# A nanobody against the β-sheet face of ribosomal protein bS6

A lone tryptophan sat on one β-strand of the target, with aliphatic and aromatic neighbours on the sheet and charged side chains around them. The target was bS6, a small ribosomal subunit protein from a Latescibacteria bacterium, and the binder was a nanobody (VHH).

Target sequence: MQRIYEMVVVLDPQLEDEGREAAIGRIKDLLSARGGEVLSVEHWGVRRLAYEIRKRRQGYYILFFFRADGSTIPEFERNLNMDDAVLRHLIIVSEENPTAQEAA

Starting nanobody: QVQLQESGGGLVQAGGSLRLSCAASGSISDFLRVGWYRQAPGKQRELVAHSYGPGRTNYADSVKGRFTISRDNAKNTVYLQMNSLKPEDTAVYYCNALSFANLSPDDAYWGQGTQVTVSS

Computed backbone of the complex, before any changes:
Amino acid sequence: MQRIYEMVVVLDPQLEDEGREAAIGRIKDLLSARGGEVLSVEHWGVRRLAYEIRKRRQGYYILFFFRADGSTIPEFERNLNMDDAVLRHLIIVSEENPTAQEAA
Amino acid sequence: QVQLQESGGGLVQAGGSLRLSCAASGSISDFLRVGWYRQAPGKQRELVAHSYGPGRTNYADSVKGRFTISRDNAKNTVYLQMNSLKPEDTAVYYCNALSFANLSPDDAYWGQGTQVTVSS
Repeated sequence: MQRIYEMVVVLDPQLEDEGREAAIGRIKDLLSARGGEVLSVEHWGVRRLAYEIRKRRQGYYILFFFRADGSTIPEFERNLNMDDAVLRHLIIVSEENPTAQEAA
Repeated sequence: QVQLQESGGGLVQAGGSLRLSCAASGSISDFLRVGWYRQAPGKQRELVAHSYGPGRTNYADSVKGRFTISRDNAKNTVYLQMNSLKPEDTAVYYCNALSFANLSPDDAYWGQGTQVTVSS
């Protein structure tokens, strides 16, 4: 059963624009390979972290909304955990319903 | 650790207005998302409104056009302006915040709730 998810991804703040776009592309590919779809991408920019992660005190925050089957979420999270560009992520079931045309 | 304290609830006649406040012990400009939820007796807690850092907002269909979420970063306070209140708006209203600094479901902060009662 497909559901809409809200995801915050914190990327390595040292990435340049191309590196960030590549990470976003990998996320889109992971989801689409399992029948999911990114609905929107909102860049929030560099923000402070509560504590250091991989010697970083800041992270580049991106808000995603995506559609996916709930059964695919554990593997998706494992792939995010292994991606060196991704410092941290949070996925929750979304109570919003953004349209696909809002995807960046 | 961030603490959230709601205020502004009370008894109001149908058609009236209330403004709920949620005071935060930390800077609300550091919150990824702030929001209001409500729970009526015997029902599950439901979303009322979210406000995201860049200004994006979202409202439950049942409150669109009547309720407005806003922030005052100088006062570290999130507001919910509730207009044209109906008896079905009766509930305990909870403030919720998710911090940029502590990004985990277990790190979401919740207030203790404030009762809103709308009489006919």

All structures and binding outcomes here were computed by structure prediction, and none was measured. Nanobody residues are numbered sequentially along the chain. Each mutant was built on the best design so far, called the reference, and compared with it. The first reference was the starting nanobody, which could not be placed reliably on the target.

## The three CDR loops

Predicted affinity after S29E, in CDR1, was about unchanged. The mutation put a negative charge in place of a small polar side chain, and the binder's position remained uncertain.

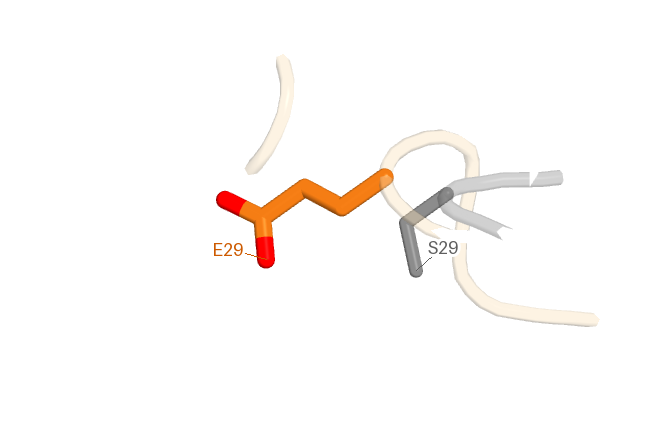
S29E, with the old side chain gray and the new one orange; target residues, blue in these close-ups, are too distant to be drawn here. Each close-up shows one of several predicted models, with close polar atoms joined by dashes; the text follows the consensus of the predictions, so the two can differ.

P54A, in CDR2, left the binder no more or less sticky in the model. Removing proline's ring should loosen the backbone, but no dependable pose emerged.

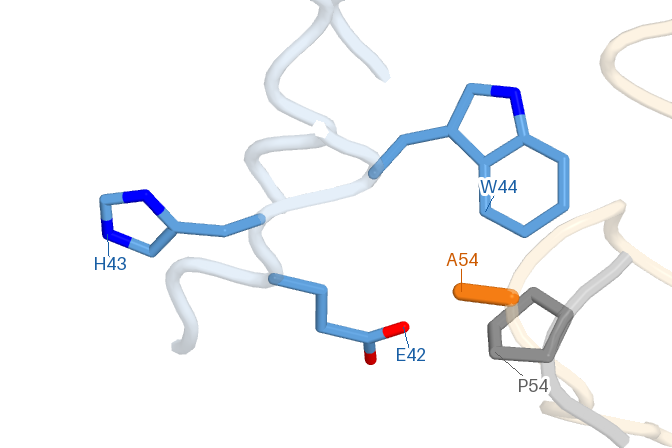
P54A with target Glu42, His43 and Trp44.

Y52D+L103F appeared to compromise predicted binding. It traded a CDR2 aromatic ring for a short acid and enlarged a hydrophobic side chain in CDR3. With neither design reliably placed, the loss could not be traced to a contact or to either mutation.

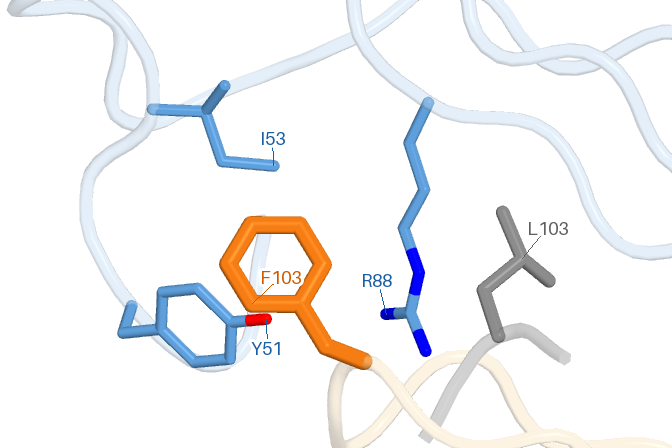
L103F with target Tyr51, Ile53 and Arg88, the old binder laid onto the new pose.

L98K+F100I, both in CDR3, was computed to be affinity-neutral. Contacts could now be described: binder Ile100 lay against target Trp44, Arg47 and Tyr61, with a backbone hydrogen bond to Tyr61, while binder Lys98 only grazed target Leu90. Those contacts brought no advantage, and the pair was not kept.

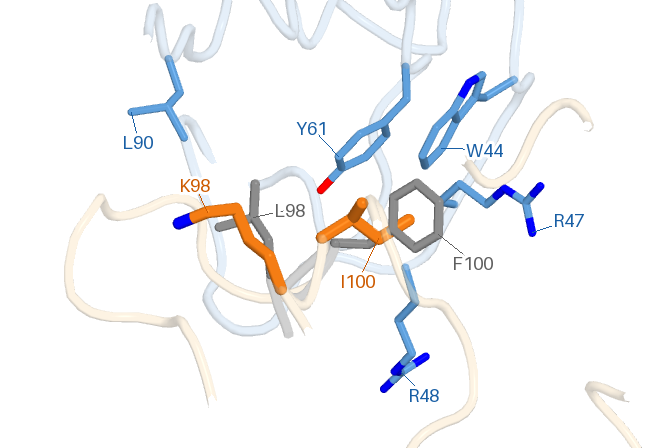
L98K+F100I with target Trp44, Arg47, Arg48, Tyr61 and Leu90.

S104R tended to leave modelled binding alone. A long, positive side chain in CDR3 did nothing to settle where the binder sat.

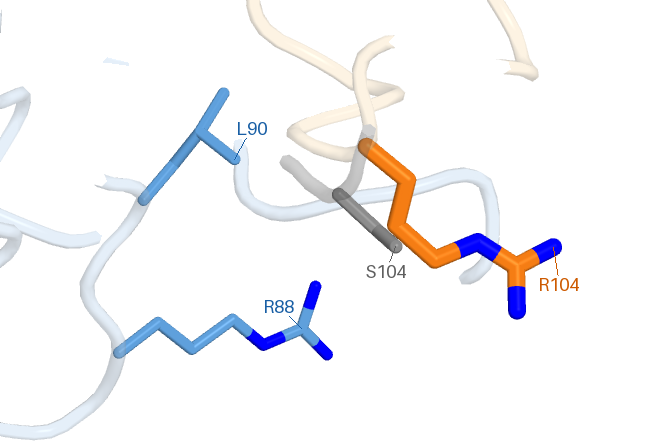
S104R with target Arg88 and Leu90.

With N102I, the binder's engagement was expected to be preserved. The isoleucine that replaced this CDR3 amide found no consistent partner on the target.

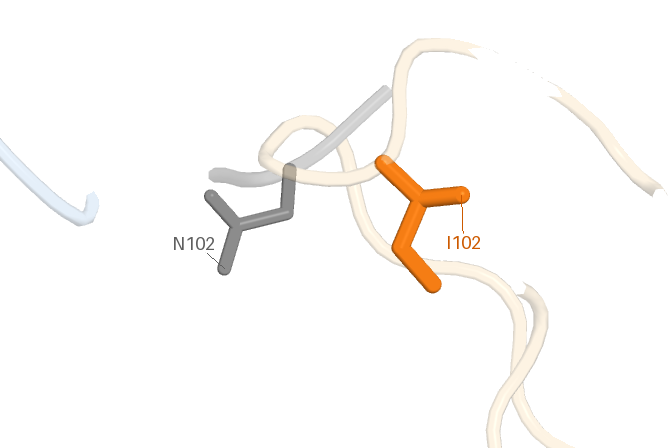
N102I, the old binder laid onto the new pose, with no target residue near enough to draw.

Computed affinity after F100L was much the same. Like isoleucine before it, leucine at this CDR3 position rested on target Trp44, Arg47 and Tyr61. That patch seemed to accept an aliphatic side chain without rewarding it.

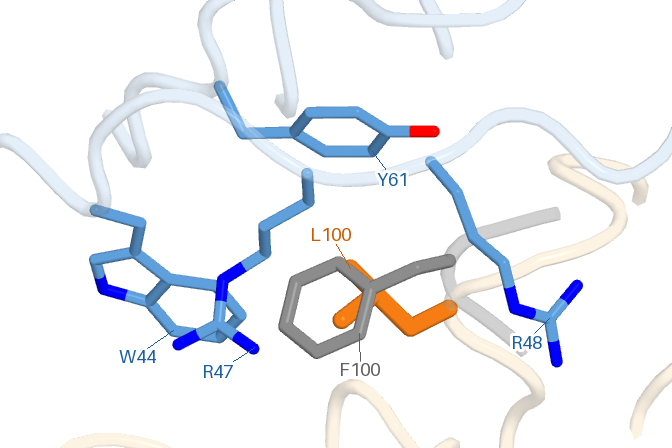
F100L with target Trp44, Arg47, Arg48 and Tyr61.

G53R+F100N made the binder less sticky in the prediction, and its placement was unresolved. Position 100 had tolerated hydrophobic replacements, so a polar amide may have suited it poorly. A bulky arginine in place of the flexible CDR2 glycine could equally have been responsible. The starting nanobody remained the reference.

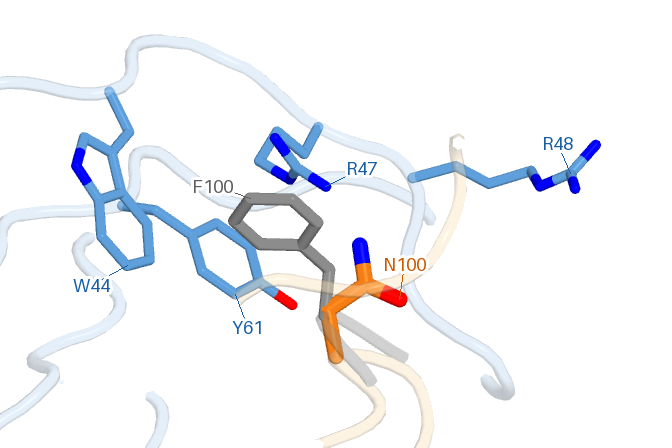
F100N with target Trp44, Arg47, Arg48 and Tyr61.

## CDR2 and the rim of the interface

T57I, in CDR2, appeared to boost predicted binding and became the reference. Binder Ile57 made no lasting contact with the target, so the contacts did not explain the gain. An indirect effect on the shape of CDR2 was possible, since the binder now had a defined pose.

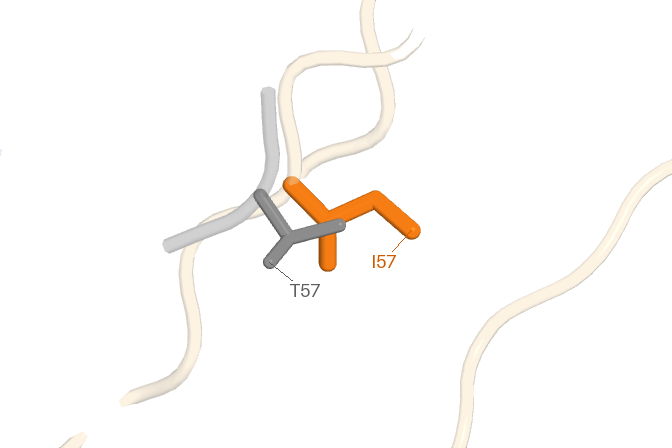
T57I, with no target residue near enough to draw.

N58L, one position along, was modelled as an affinity-reducing change. Binder Asn58 had rested against target Glu96, whereas with leucine the pose became uncertain again. A wholly nonpolar side chain was perhaps a poor neighbour for that carboxylate.

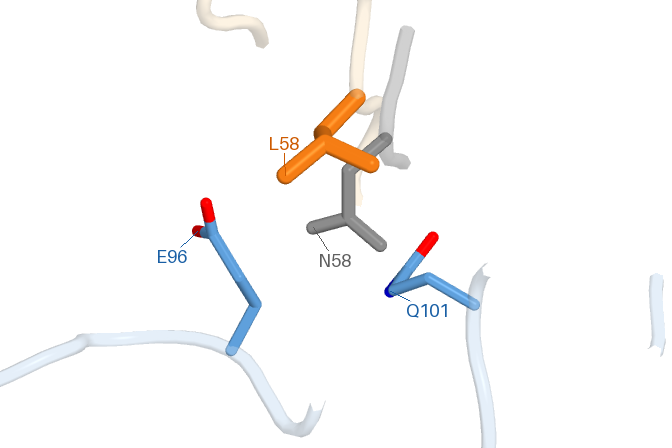
N58L with target Glu96 and Gln101.

D30Q, in CDR1, tended to make no difference to computed binding. Binder Asp30 had only brushed target Arg48, and glutamine kept no regular contact. The negative charge seemed to contribute little in this reference.

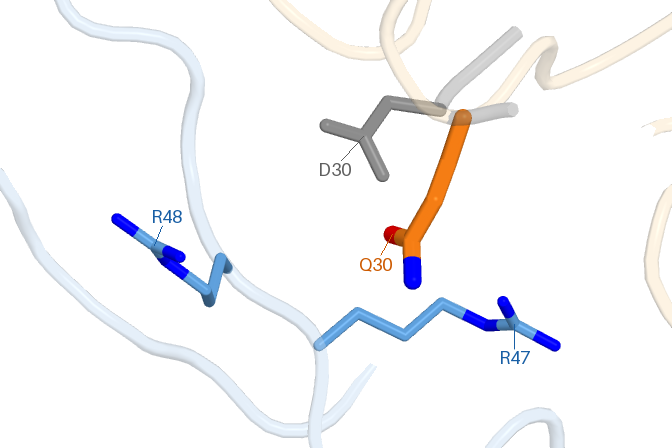
D30Q with target Arg47 and Arg48.

When the binder took on D107W, its predicted engagement held level. Neither aspartate nor tryptophan at this CDR3 position touched the target consistently, so the added hydrophobic surface went unused. T57I alone was carried forward.

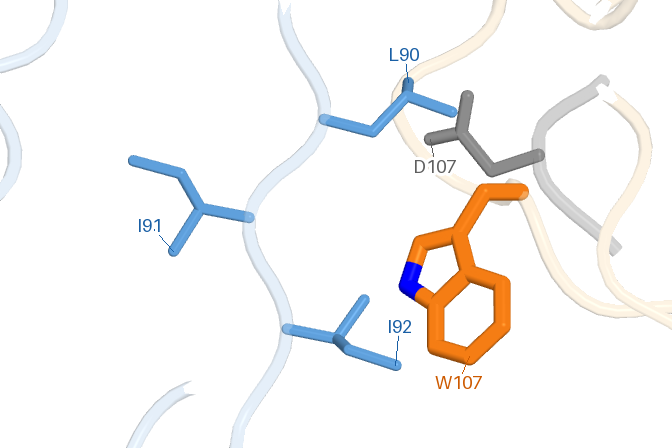
D107W with target Leu90, Ile91 and Ile92.

## Around target Glu96

Predicted affinity after Y52R+P54K, both in CDR2, was reduced. In the reference, binder Tyr52 hydrogen-bonded to target Glu6 and Glu96 and packed against Trp44 and Leu63, while binder Pro54 leaned on target Trp44. The mutant had no reliable pose.

Positive charges might look attractive near glutamates, but tyrosine offered both a hydroxyl for the acids and a ring for the hydrophobic sheet. Both mutants that replaced it fared worse, which suggested that it mattered, although each carried a second mutation.

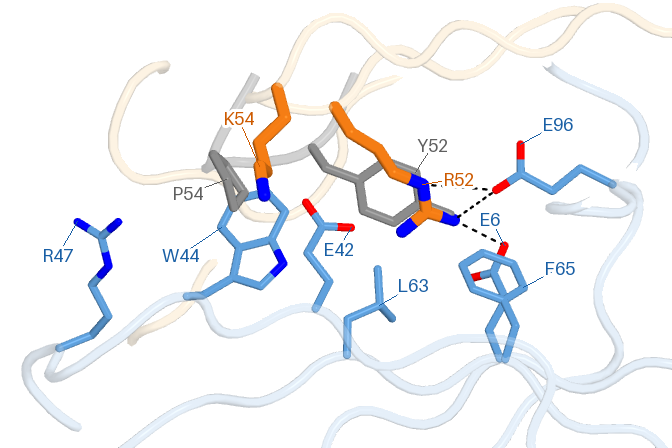
Y52R+P54K with target Glu6, Glu42, Trp44, Arg47, Leu63, Phe65 and Glu96.

N58Y rendered the binder far stickier in the model and joined T57I in the reference. Where asparagine had packed only on target Glu96, tyrosine also reached the helical Ala100 and hydrogen-bonded to the backbone of Asn97. A broad ring with a polar tip plausibly supplied both packing and hydrogen bonding, a combination leucine could not offer.

Neighbouring contacts shifted too. Binder framework Leu47 met target Glu96, binder Pro54 met target Glu42, and binder Tyr52 exchanged target Trp44 for Phe65.

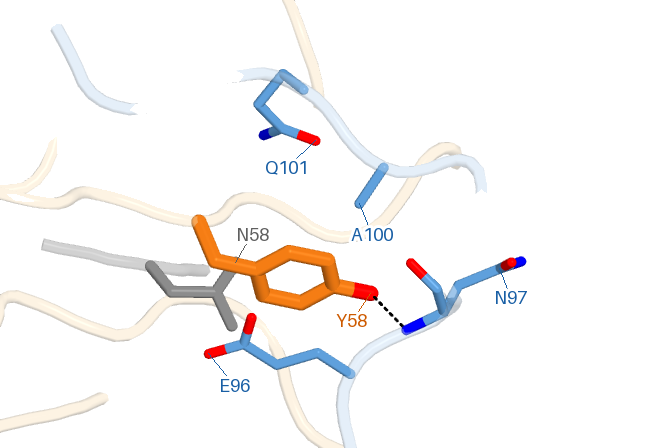
N58Y with target Glu96, Asn97, Ala100 and Gln101.

## The CDR2 turn and CDR3 across the sheet

P54G+A101E appeared to strengthen computed binding, and both mutations entered the reference. In CDR3, binder Ala101 had scarcely reached target Ala50, whereas Glu101 packed on target Tyr51 and formed a salt bridge with Arg88. In CDR2, binder Pro54 had covered target Glu42, Trp44 and Leu63, while glycine only skimmed Trp44 and Arg47.

Alongside these changes, binder Gly53 gained a backbone hydrogen bond to target Arg47. Binder Tyr52 regained target Trp44, and binder Leu32 met target Tyr61. Binder Phe100 left target Trp44, and binder Leu103 left target Arg88. The salt bridge and a more pliable turn were both plausible sources of the gain, and no mutant separated them.

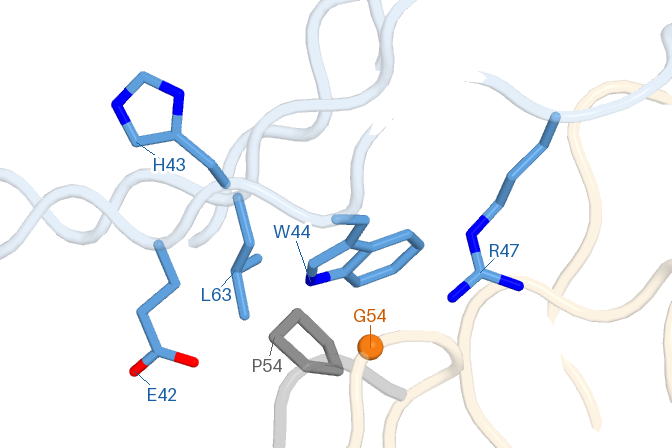
P54G with target Glu42, His43, Trp44, Arg47 and Leu63.

G54S+L98I was predicted to be a strongly affinity-reducing change. Binder Ser54 packed on target Trp44, which glycine had only skimmed. In CDR3, binder Leu98 had sat against target Leu90, but isoleucine made only glancing contact with Leu90 and Ile92. The hydrogen bond from binder Gly53 to target Arg47 disappeared, as did the packing of binder Leu32 on target Tyr61. A side chain may have disturbed the turn, β-branching may have spoiled the fit at position 98, or both.

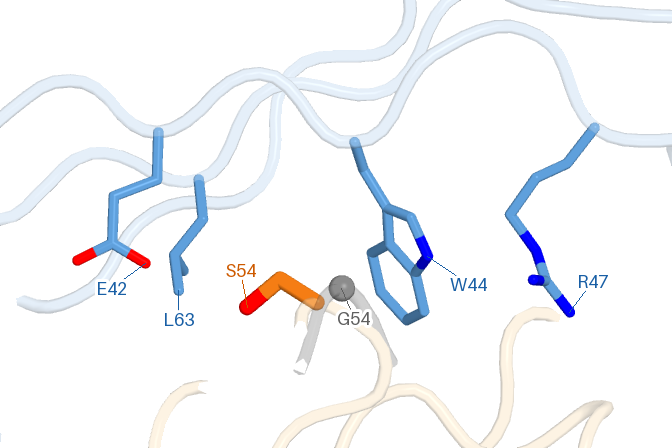
G54S with target Glu42, Trp44, Arg47 and Leu63.

G54T+P105G tended to worsen modelled binding. Binder Thr54 hydrogen-bonded to target Glu42 and packed on Glu42, Trp44 and Leu63. Binder Asp30 gained a salt bridge to target Arg47, and the backbone hydrogen bond of binder Gly53 moved from target Arg47 to Trp44.

Against that, glycine at CDR3 position 105 gave up most of proline's contact with target Leu90. Binder Leu32 lost target Tyr61, and binder Tyr52 lost target Trp44. Extra contacts at position 54 had again accompanied a poorer prediction, but so had looser packing on target Leu90, so the cause stayed open.

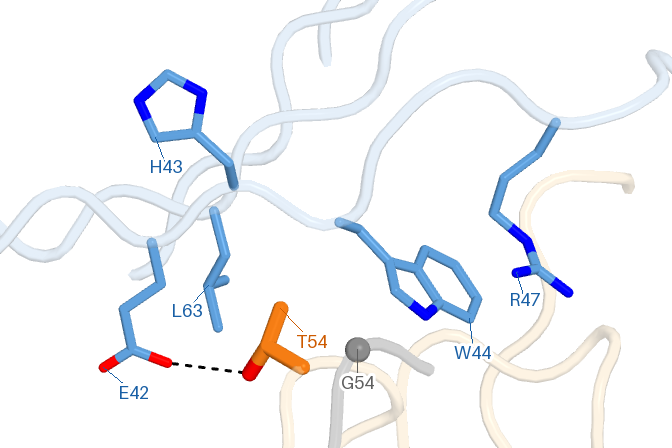
G54T with target Glu42, His43, Trp44, Arg47 and Leu63.

## What the target wants

The best design carried P54G+T57I+N58Y+A101E. Its predicted binding was far better than that of the starting nanobody, and its interface was modelled with confidence.

Final nanobody: QVQLQESGGGLVQAGGSLRLSCAASGSISDFLRVGWYRQAPGKQRELVAHSYGGGRIYYADSVKGRFTISRDNAKNTVYLQMNSLKPEDTAVYYCNALSFENLSPDDAYWGQGTQVTVSS

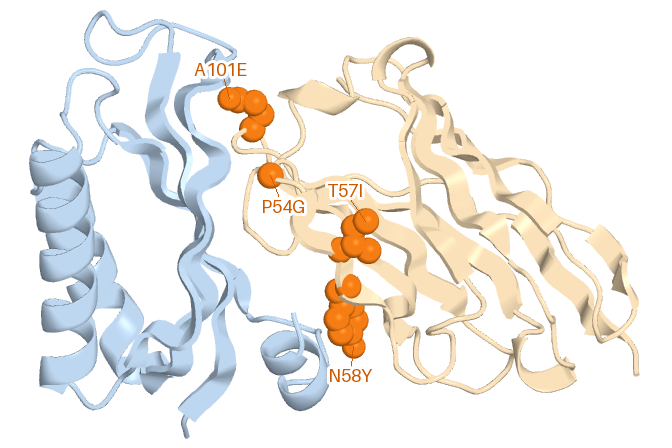
The final complex, with the target pale blue, the binder pale orange and the side chains that differ from the start as orange spheres.

At the acidic end of the site, the predictions favored aromatic side chains that could also hydrogen-bond. Binder Tyr58 on target Glu96, Asn97 and Ala100 was the best-supported choice, and binder Tyr52 spanned target Glu6 and Glu96. Binder Arg33 paired with target Glu6, and binder Arg56 with target Glu42 and Glu96. Binder Tyr37, His50 and Asp61 hydrogen-bonded to target Glu95, Glu96 and Asn97 respectively. These supporting positions were never varied.

On the sheet, the favored design offered hydrophobic side chains. Binder Leu32 lay on target Val8, Trp44 and Tyr61, and binder Phe100 on target Val8, Val10, Tyr61 and the stretch from Arg88 to Leu90. Binder Leu98 and Pro105 also covered target Leu90. Acids met the arginines, binder Glu101 with target Arg88 and binder Asp30 with target Arg48, though Asp30 had been dispensable in an earlier reference.

The predictions also favored Ile57 in the binder, for no visible reason, and glycines at 53 and 54, on evidence from paired mutations. They argued against leucine at 58 and, less firmly, against charged replacements for Tyr52 or looser packing on target Leu90.